# A minibinder against a Vibrio MerR family transcriptional regulator

The site on this Vibrio MerR family transcriptional regulator posed a problem of fitting greasy and polar chemistry into one surface. Leucines and alanines lay beside two aspartates and short loops, so a binder had to cover nonpolar side chains without leaving buried charges or backbone groups unpaired. Structures and outcomes here were all computed, with predicted interface scores standing in for measured affinities.

Target sequence: MTISMTKTHPGMSIESGYPITISNLAKAADNSVHTVRNYLAEGLISAYSKTKGGYWLFDETALDRLTLIRAAMVAGLRLQDIKPLLSALVLPDHR

Starting 94-residue minibinder: PSIYEIQKAALDFMIKMLKKIGKNTDDEGVHELVKELIKLLKEYKKEKDIDLKEVQKDLKKIVKKHKDVSEDEKNKIMGSLTIIIGVTAAWLSQ

The predicted pose of the binder on its target:
Amino acid sequence: MTISMTKTHPGMSIESGYPITISNLAKAADNSVHTVRNYLAEGLISAYSKTKGGYWLFDETALDRLTLIRAAMVAGLRLQDIKPLLSALVLPDHR
Amino acid sequence: PSIYEIQKAALDFMIKMLKKIGKNTDDEGVHELVKELIKLLKEYKKEKDIDLKEVQKDLKKIVKKHKDVSEDEKNKIMGSLTIIIGVTAAWLSQ
Repeated sequence: MTISMTKTHPGMSIESGYPITISNLAKAADNSVHTVRNYLAEGLISAYSKTKGGYWLFDETALDRLTLIRAAMVAGLRLQDIKPLLSALVLPDHR
Repeated sequence: PSIYEIQKAALDFMIKMLKKIGKNTDDEGVHELVKELIKLLKEYKKEKDIDLKEVQKDLKKIVKKHKDVSEDEKNKIMGSLTIIIGVTAAWLSQ
């Protein structure tokens, strides 16, 4: 029974509060919206979906990536230093 | 990329962070702590199978042993390592 497609919904649950807006993502990551928008434009984070109204929504993976980037910046590293790990953290094909 | 490749990338990043932390301080206690943490991570990189929970446990043991490093600095270092391990583990569990 392919109703299992409901069972294969990505780990987005109502209880998580995700997906979230760029404003809420920035707050959660303790970043400015400008910074988050720049990282999105550079491909360092990705949106989960786009609404009919044209604004982006983000899941936990975007927050995880921002958290890693912030750890690198706090340590005094450059964005180039974190990119190998960010590139390795690619979600499985089932997404 | 494979689970192993993702884990190695996380270890490589932790090593890079620790090297930078060591370069940015004159605290000899921190230098010794960082050196020991890097050594452990390099040993795990040689392993055929990497258990991130064991990596975290061993890192914590090393941090706790370094009595000459302030608790603030130890928390900062261990916090950063924990973030990298936690994010990596969460990705692998999806």

The binder met the site mainly through helices 1 and 4. Each mutant was built on the running best, initially the starting design, and compared with it. All substitutions were in the binder.

## Helix 1 and the nonpolar patch

The first mutant, I6F, replaced an isoleucine that rested on the target's Ala88. Predicted affinity decreased sharply. No reliable pose emerged, and the rigid phenyl ring may have been too large for this spot.

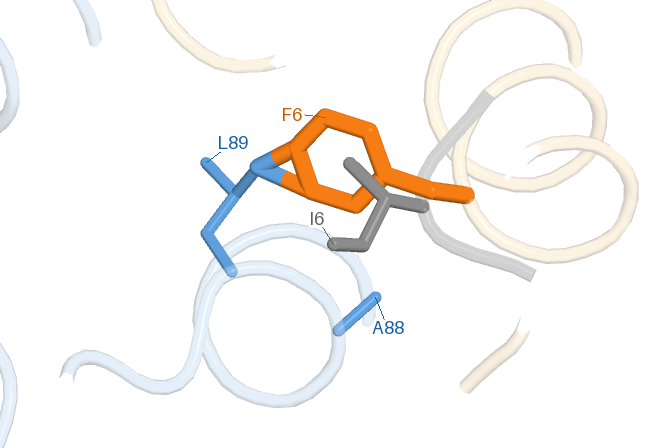
I6F near the target's Ala88 and Leu89, with the old side chain gray, the new one orange and target residues blue. These views use one predicted model apiece and draw its polar contacts as dashes; the text counts only contacts that most of the models share.

Next, I6E was paired with K20G, which removed a lysine lying against the target's Gly76 and Leu77. This mutant was expected to be a weaker binder. Glu6 only grazed the target's Pro92, Gly20 only grazed Leu77, and the binder shifted, its Phe13 leaving Ala72 and picking up Leu86 and Leu89. Either the new charge or the missing side chain could have loosened the fit.

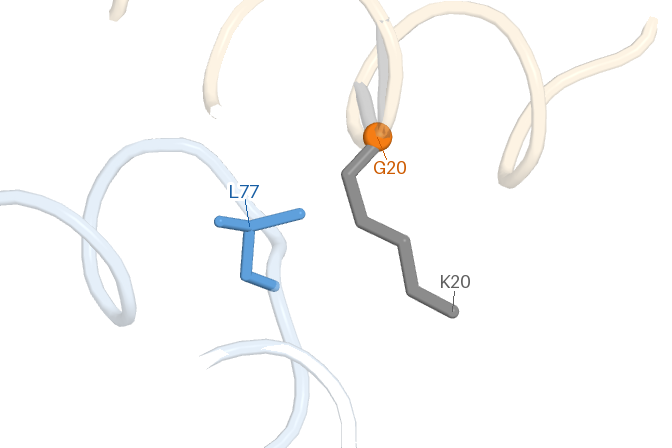
K20G by the target's Leu77, with the old binder laid onto the new pose.

A10W and F13M together altered an alanine that just reached the target's Leu85 and a phenylalanine nestled among its Ala72, Leu77, Ile82 and Leu85. By the model, the pair was far less likely to bind. Without a dependable pose, crowding by tryptophan could not be separated from loss of the phenyl ring.

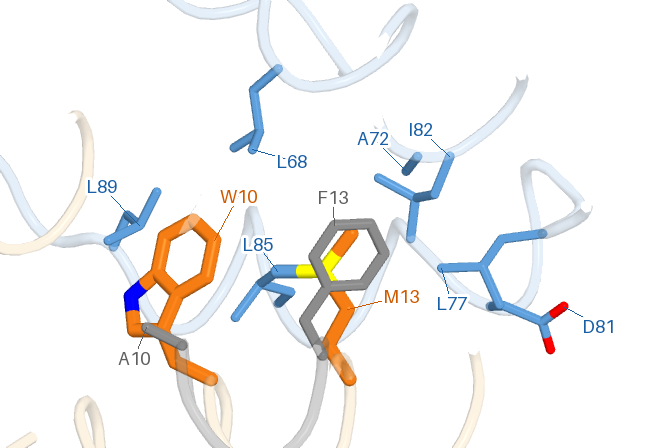
F13M and A10W among target residues including Ala72, Leu77, Ile82 and Leu85.

A9G trimmed a methyl group that touched the target's Leu85, while K16A removed a salt bridge to its Asp81. The result was greatly inferior by the score, and its placement was uncertain. Glycine tends to destabilize helices, which may have compounded the lost charge pair.

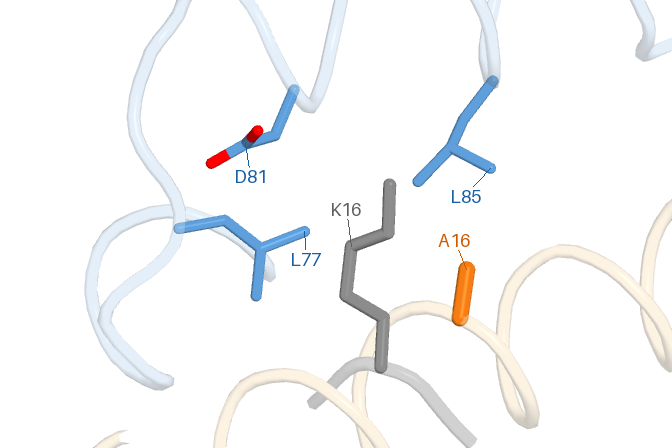
K16A near the target's Leu77, Asp81 and Leu85.

K20W put an indole where lysine had followed the target's Gly76–Leu77 loop. Predicted affinity decreased steeply. The model found no convincing complex, suggesting that the loop suited a slender, flexible neighbor better than a broad ring.

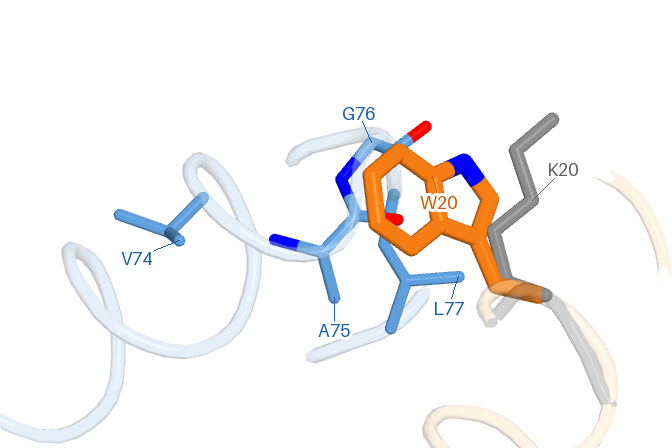
K20W beside the target's Ala75, Gly76 and Leu77, with the mutant laid onto the earlier design's pose.

## The helix 4 contacts

On helix 4, V87N exchanged a valine that pressed on the target's Asp64 and Leu68. The model judged this mutant much less likely to bind and could not place it with confidence. A short polar amide was probably a poor substitute for nonpolar bulk beside leucine.

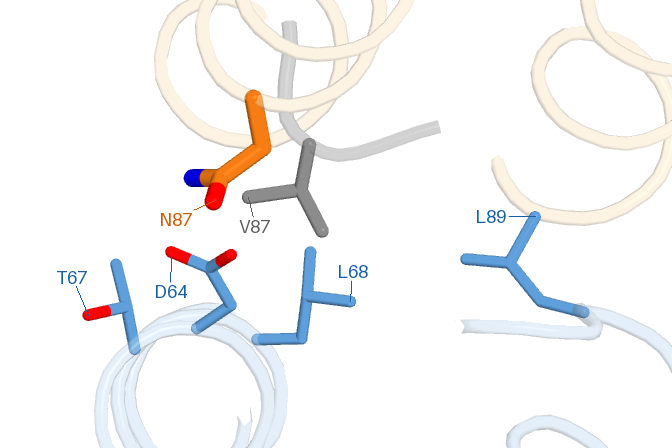
V87N near the target's Asp64, Thr67 and Leu68.

One turn along, W91M replaced a tryptophan spanning the target's Thr61, Leu89, Val90 and Leu91. Predicted affinity was essentially unchanged. Met91 touched Asp64 and Leu89, while the binder's Ile6 gained Leu89 and its Val87 gained Thr67. These contacts may have offset the lost indole, but the running best stayed as it was.

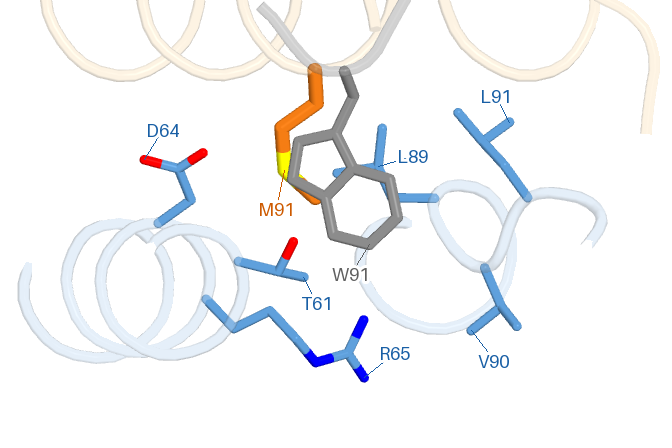
W91M among target residues including Thr61, Asp64, Leu89 and Val90.

## The middle of helix 1

F13Y added a hydroxyl to the ring lodged among the target's Ala72, Leu77, Ile82 and Leu85. A far weaker binder was expected from this change alone. No trustworthy pose remained, plausibly because the nonpolar pocket offered the hydroxyl neither room nor a hydrogen-bonding partner.

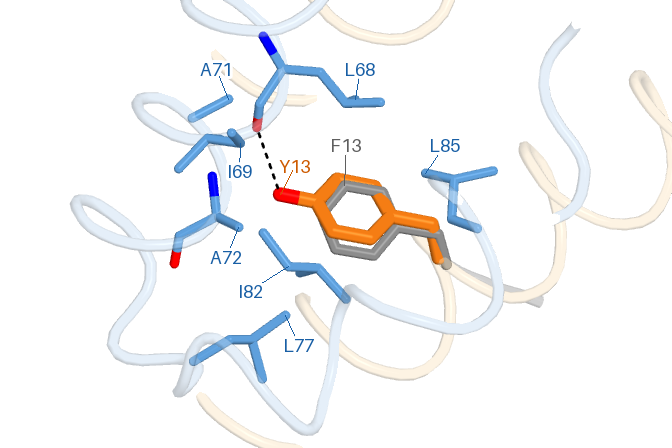
F13Y amid the target's Ala72, Leu77, Ile82 and Leu85.

The following mutant combined A10V, at the fringe of the target's Leu85, with K16Y, at the salt bridge to Asp81. It proved much inferior by the score and had no well-defined pose. Valine's lower helix propensity, tyrosine's bulk and the missing positive charge were all possible causes.

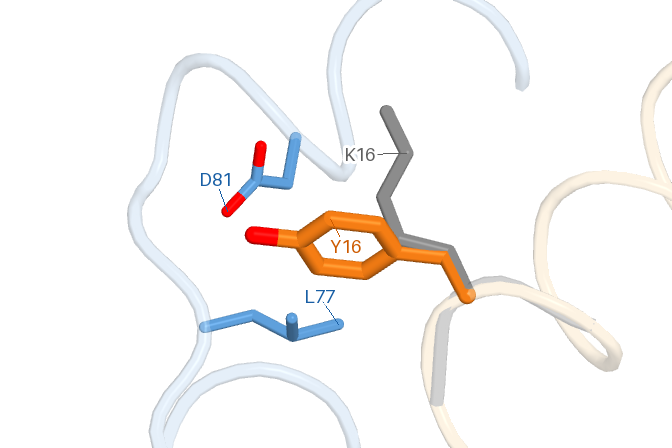
K16Y near the target's Leu77 and Asp81, with the mutant laid onto the earlier design's pose.

K16A was then made alone, again replacing the partner of the target's Asp81. Predicted affinity decreased. Ala16 settled on Leu85 in a shifted pose, and although the binder's Ile83 gained Ala71, its Pro1 and Ile6 lost Ala88 and its Ala9 lost Leu85. The salt bridge apparently helped hold the helix in register. The drop was milder than with A9G included, implying that glycine had carried its own cost.

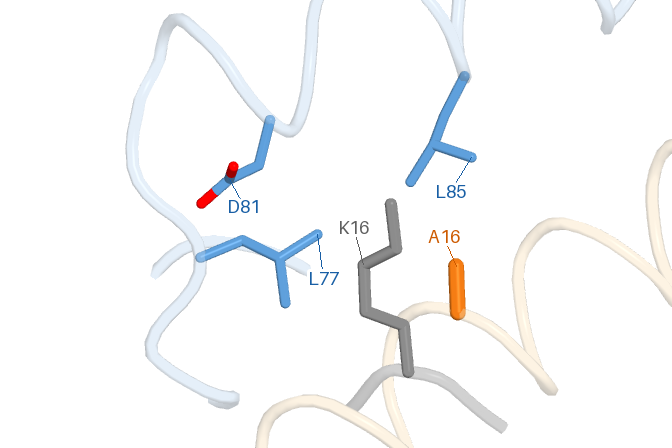
K16A, as a single substitution, near the target's Leu77, Asp81 and Leu85.

## The flanks of helix 1

I6F, at the contact with the target's Ala88, returned alongside N24Y, which replaced an asparagine skimming Ala75. This combination was far less likely to bind, by the model, and gave no reliable pose. Since I6F alone had done likewise, little could be inferred about Tyr24.

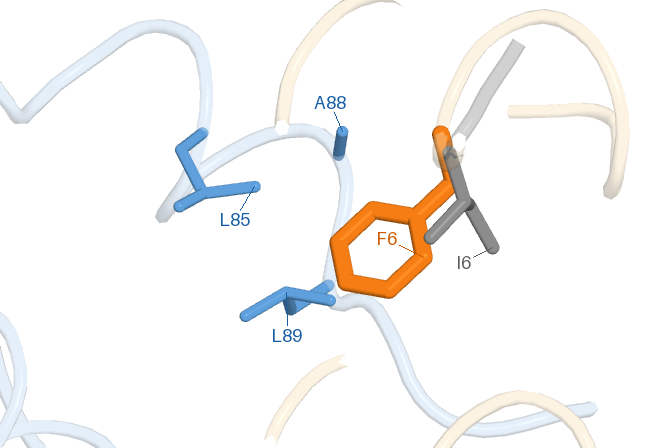
I6F near the target's Leu85, Ala88 and Leu89, with the mutant laid onto the earlier design's pose.

K20Q exchanged the lysine along the target's Gly76 and Leu77 for a neutral amide. Predicted affinity increased, and this mutant became the running best. Gln20 preserved both contacts, and the binder's Asn24 now formed a hydrogen bond to the backbone of Ala75. Unlike glycine or tryptophan, glutamine kept a slim reach to the loop, and it may have let the helix settle more favorably than lysine did.

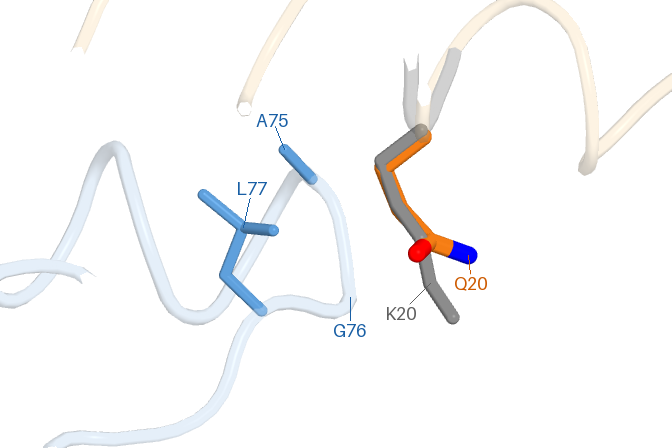
K20Q beside the target's Ala75, Gly76 and Leu77.

With Gln20 in place, A9F enlarged the alanine facing the target's Leu85. The mutant was inferior by the score. Phe9 lay on Leu89 and Val90 in a different pose, as though the ring could not fit where the methyl had been.

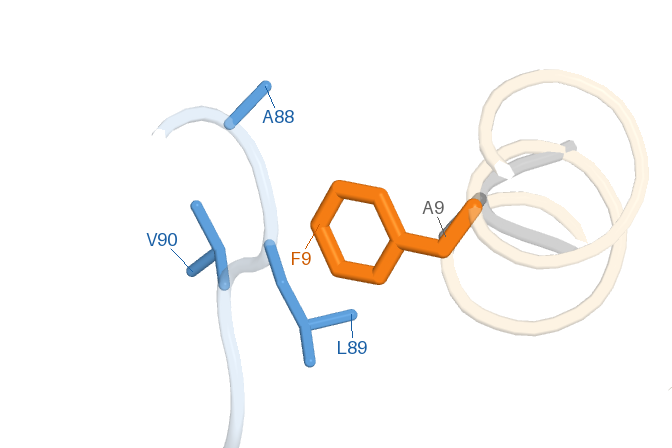
A9F near the target's Ala88, Leu89 and Val90, with the old binder laid onto the new pose.

## Helix 4 and the two aspartates

V87I added one carbon to the side chain touching the target's Asp64 and Leu68. This was expected to be a stronger binder, and it became the running best. Ile87 kept both neighbors and also reached Thr67, probably filling spare space while retaining the nonpolar character that asparagine had lacked.

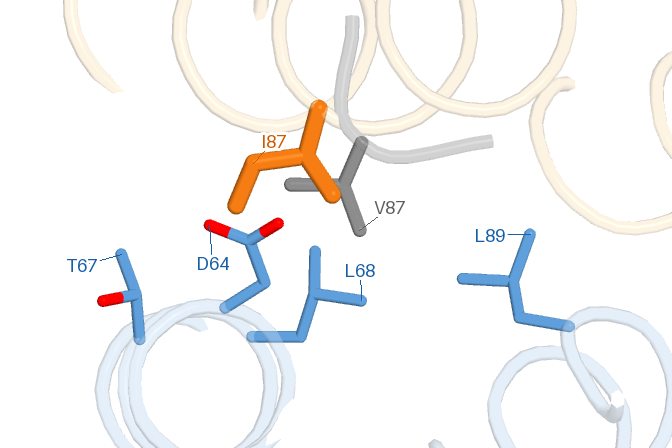
V87I against the target's Asp64, Thr67 and Leu68.

K16I replaced the lysine paired with the target's Asp81, and A90S changed a helix 4 alanine with no consistent target contact. Together they caused a large decrease in predicted affinity. Ile16 leaned on Leu77 and Leu85, Ser90 found no steady partner, and the binder slid, its Pro1 and Ile6 again losing Ala88. The resemblance to K16A pointed to the lost salt bridge, though a cost from serine could not be excluded.

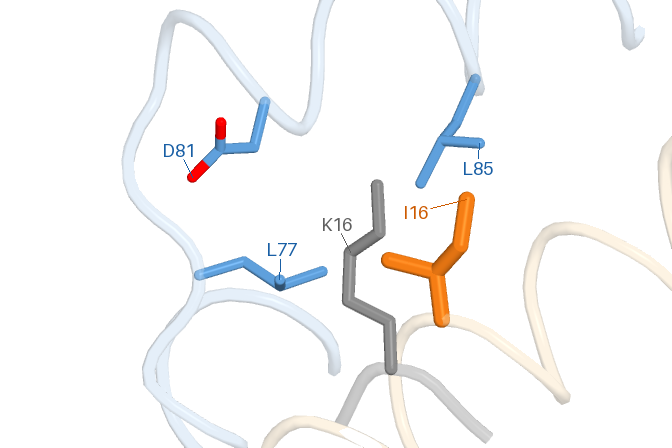
K16I near the target's Leu77, Asp81 and Leu85.

I87Y placed a phenol where isoleucine had covered the target's Asp64, Thr67 and Leu68. By the model, it was about equally likely to bind. In a different pose, Tyr87 hydrogen-bonded to Asp64 and touched Thr67 but gave up Leu68. The polar gain may have balanced the lost packing, and the running best kept Ile87.

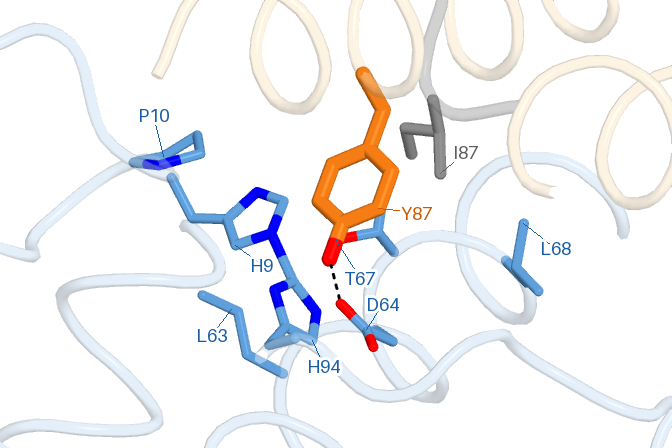
I87Y among target residues including Asp64, Thr67 and Leu68.

I83T changed an isoleucine that brushed the target's Thr67, and W91Y changed the tryptophan then resting on its Leu89, Val90 and Leu91. The pair was superior by the score and became the running best. Thr83 remained peripheral, Tyr91 kept Leu89 and hydrogen-bonded to the Val90 backbone, and the binder's Pro1 gained contact with Val90. That hydrogen bond offered a plausible explanation, but neither substitution was tested alone.

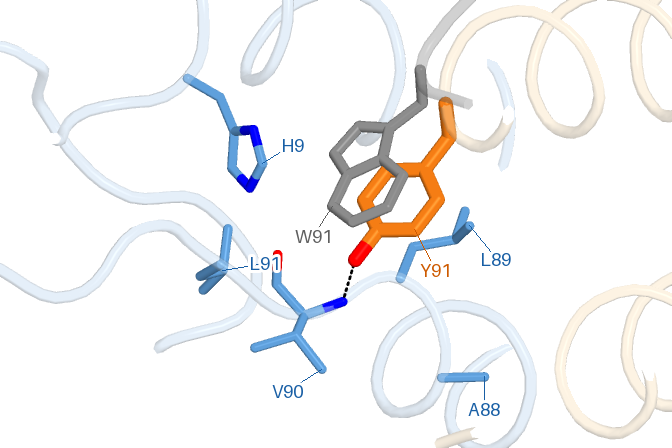
W91Y beside the target's Leu89, Val90 and Leu91.

## What the target wanted from a binder

The best design overall carried K20Q, I83T, V87I and W91Y. It had a confidently modelled interface and was expected to be a much stronger binder than the starting design.

Final sequence: PSIYEIQKAALDFMIKMLKQIGKNTDDEGVHELVKELIKLLKEYKKEKDIDLKEVQKDLKKIVKKHKDVSEDEKNKIMGSLTTIIGITAAYLSQ

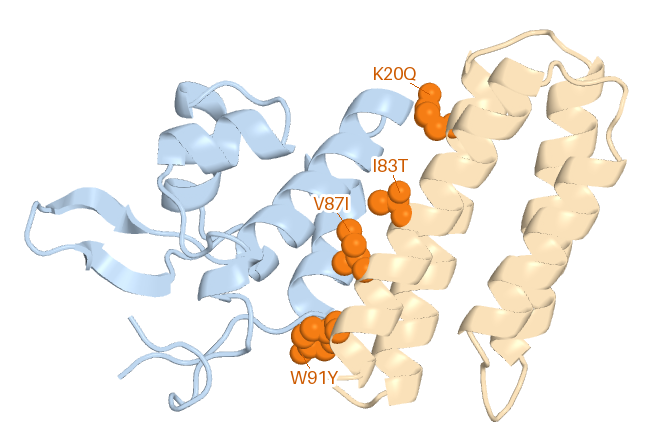
The final complex, with the target pale blue, the binder pale orange and side chains that differ from the start as orange spheres.

On binder helix 1, the predictions favored Phe13 in the target's nonpolar pocket, flanked by small Ala9 against Leu85 and positive Lys16 against Asp81. They favored aliphatic Ile6 over Ala88, and slender, neutral Gln20 along the Gly76–Leu77 loop, with Asn24 bonding to the Ala75 backbone.

On helix 4, they favored Ile87 across the target's Asp64, Thr67 and Leu68, although tyrosine did comparably in another pose. Binder position 91 tolerated tryptophan or methionine, and tyrosine, which could bond to the Val90 backbone, was favored in combination with Thr83.

The predictions argued against large rings at binder positions 6, 9 and 20, a hydroxyl on the ring at 13, a short polar side chain at 87, and removal of the charge at 16.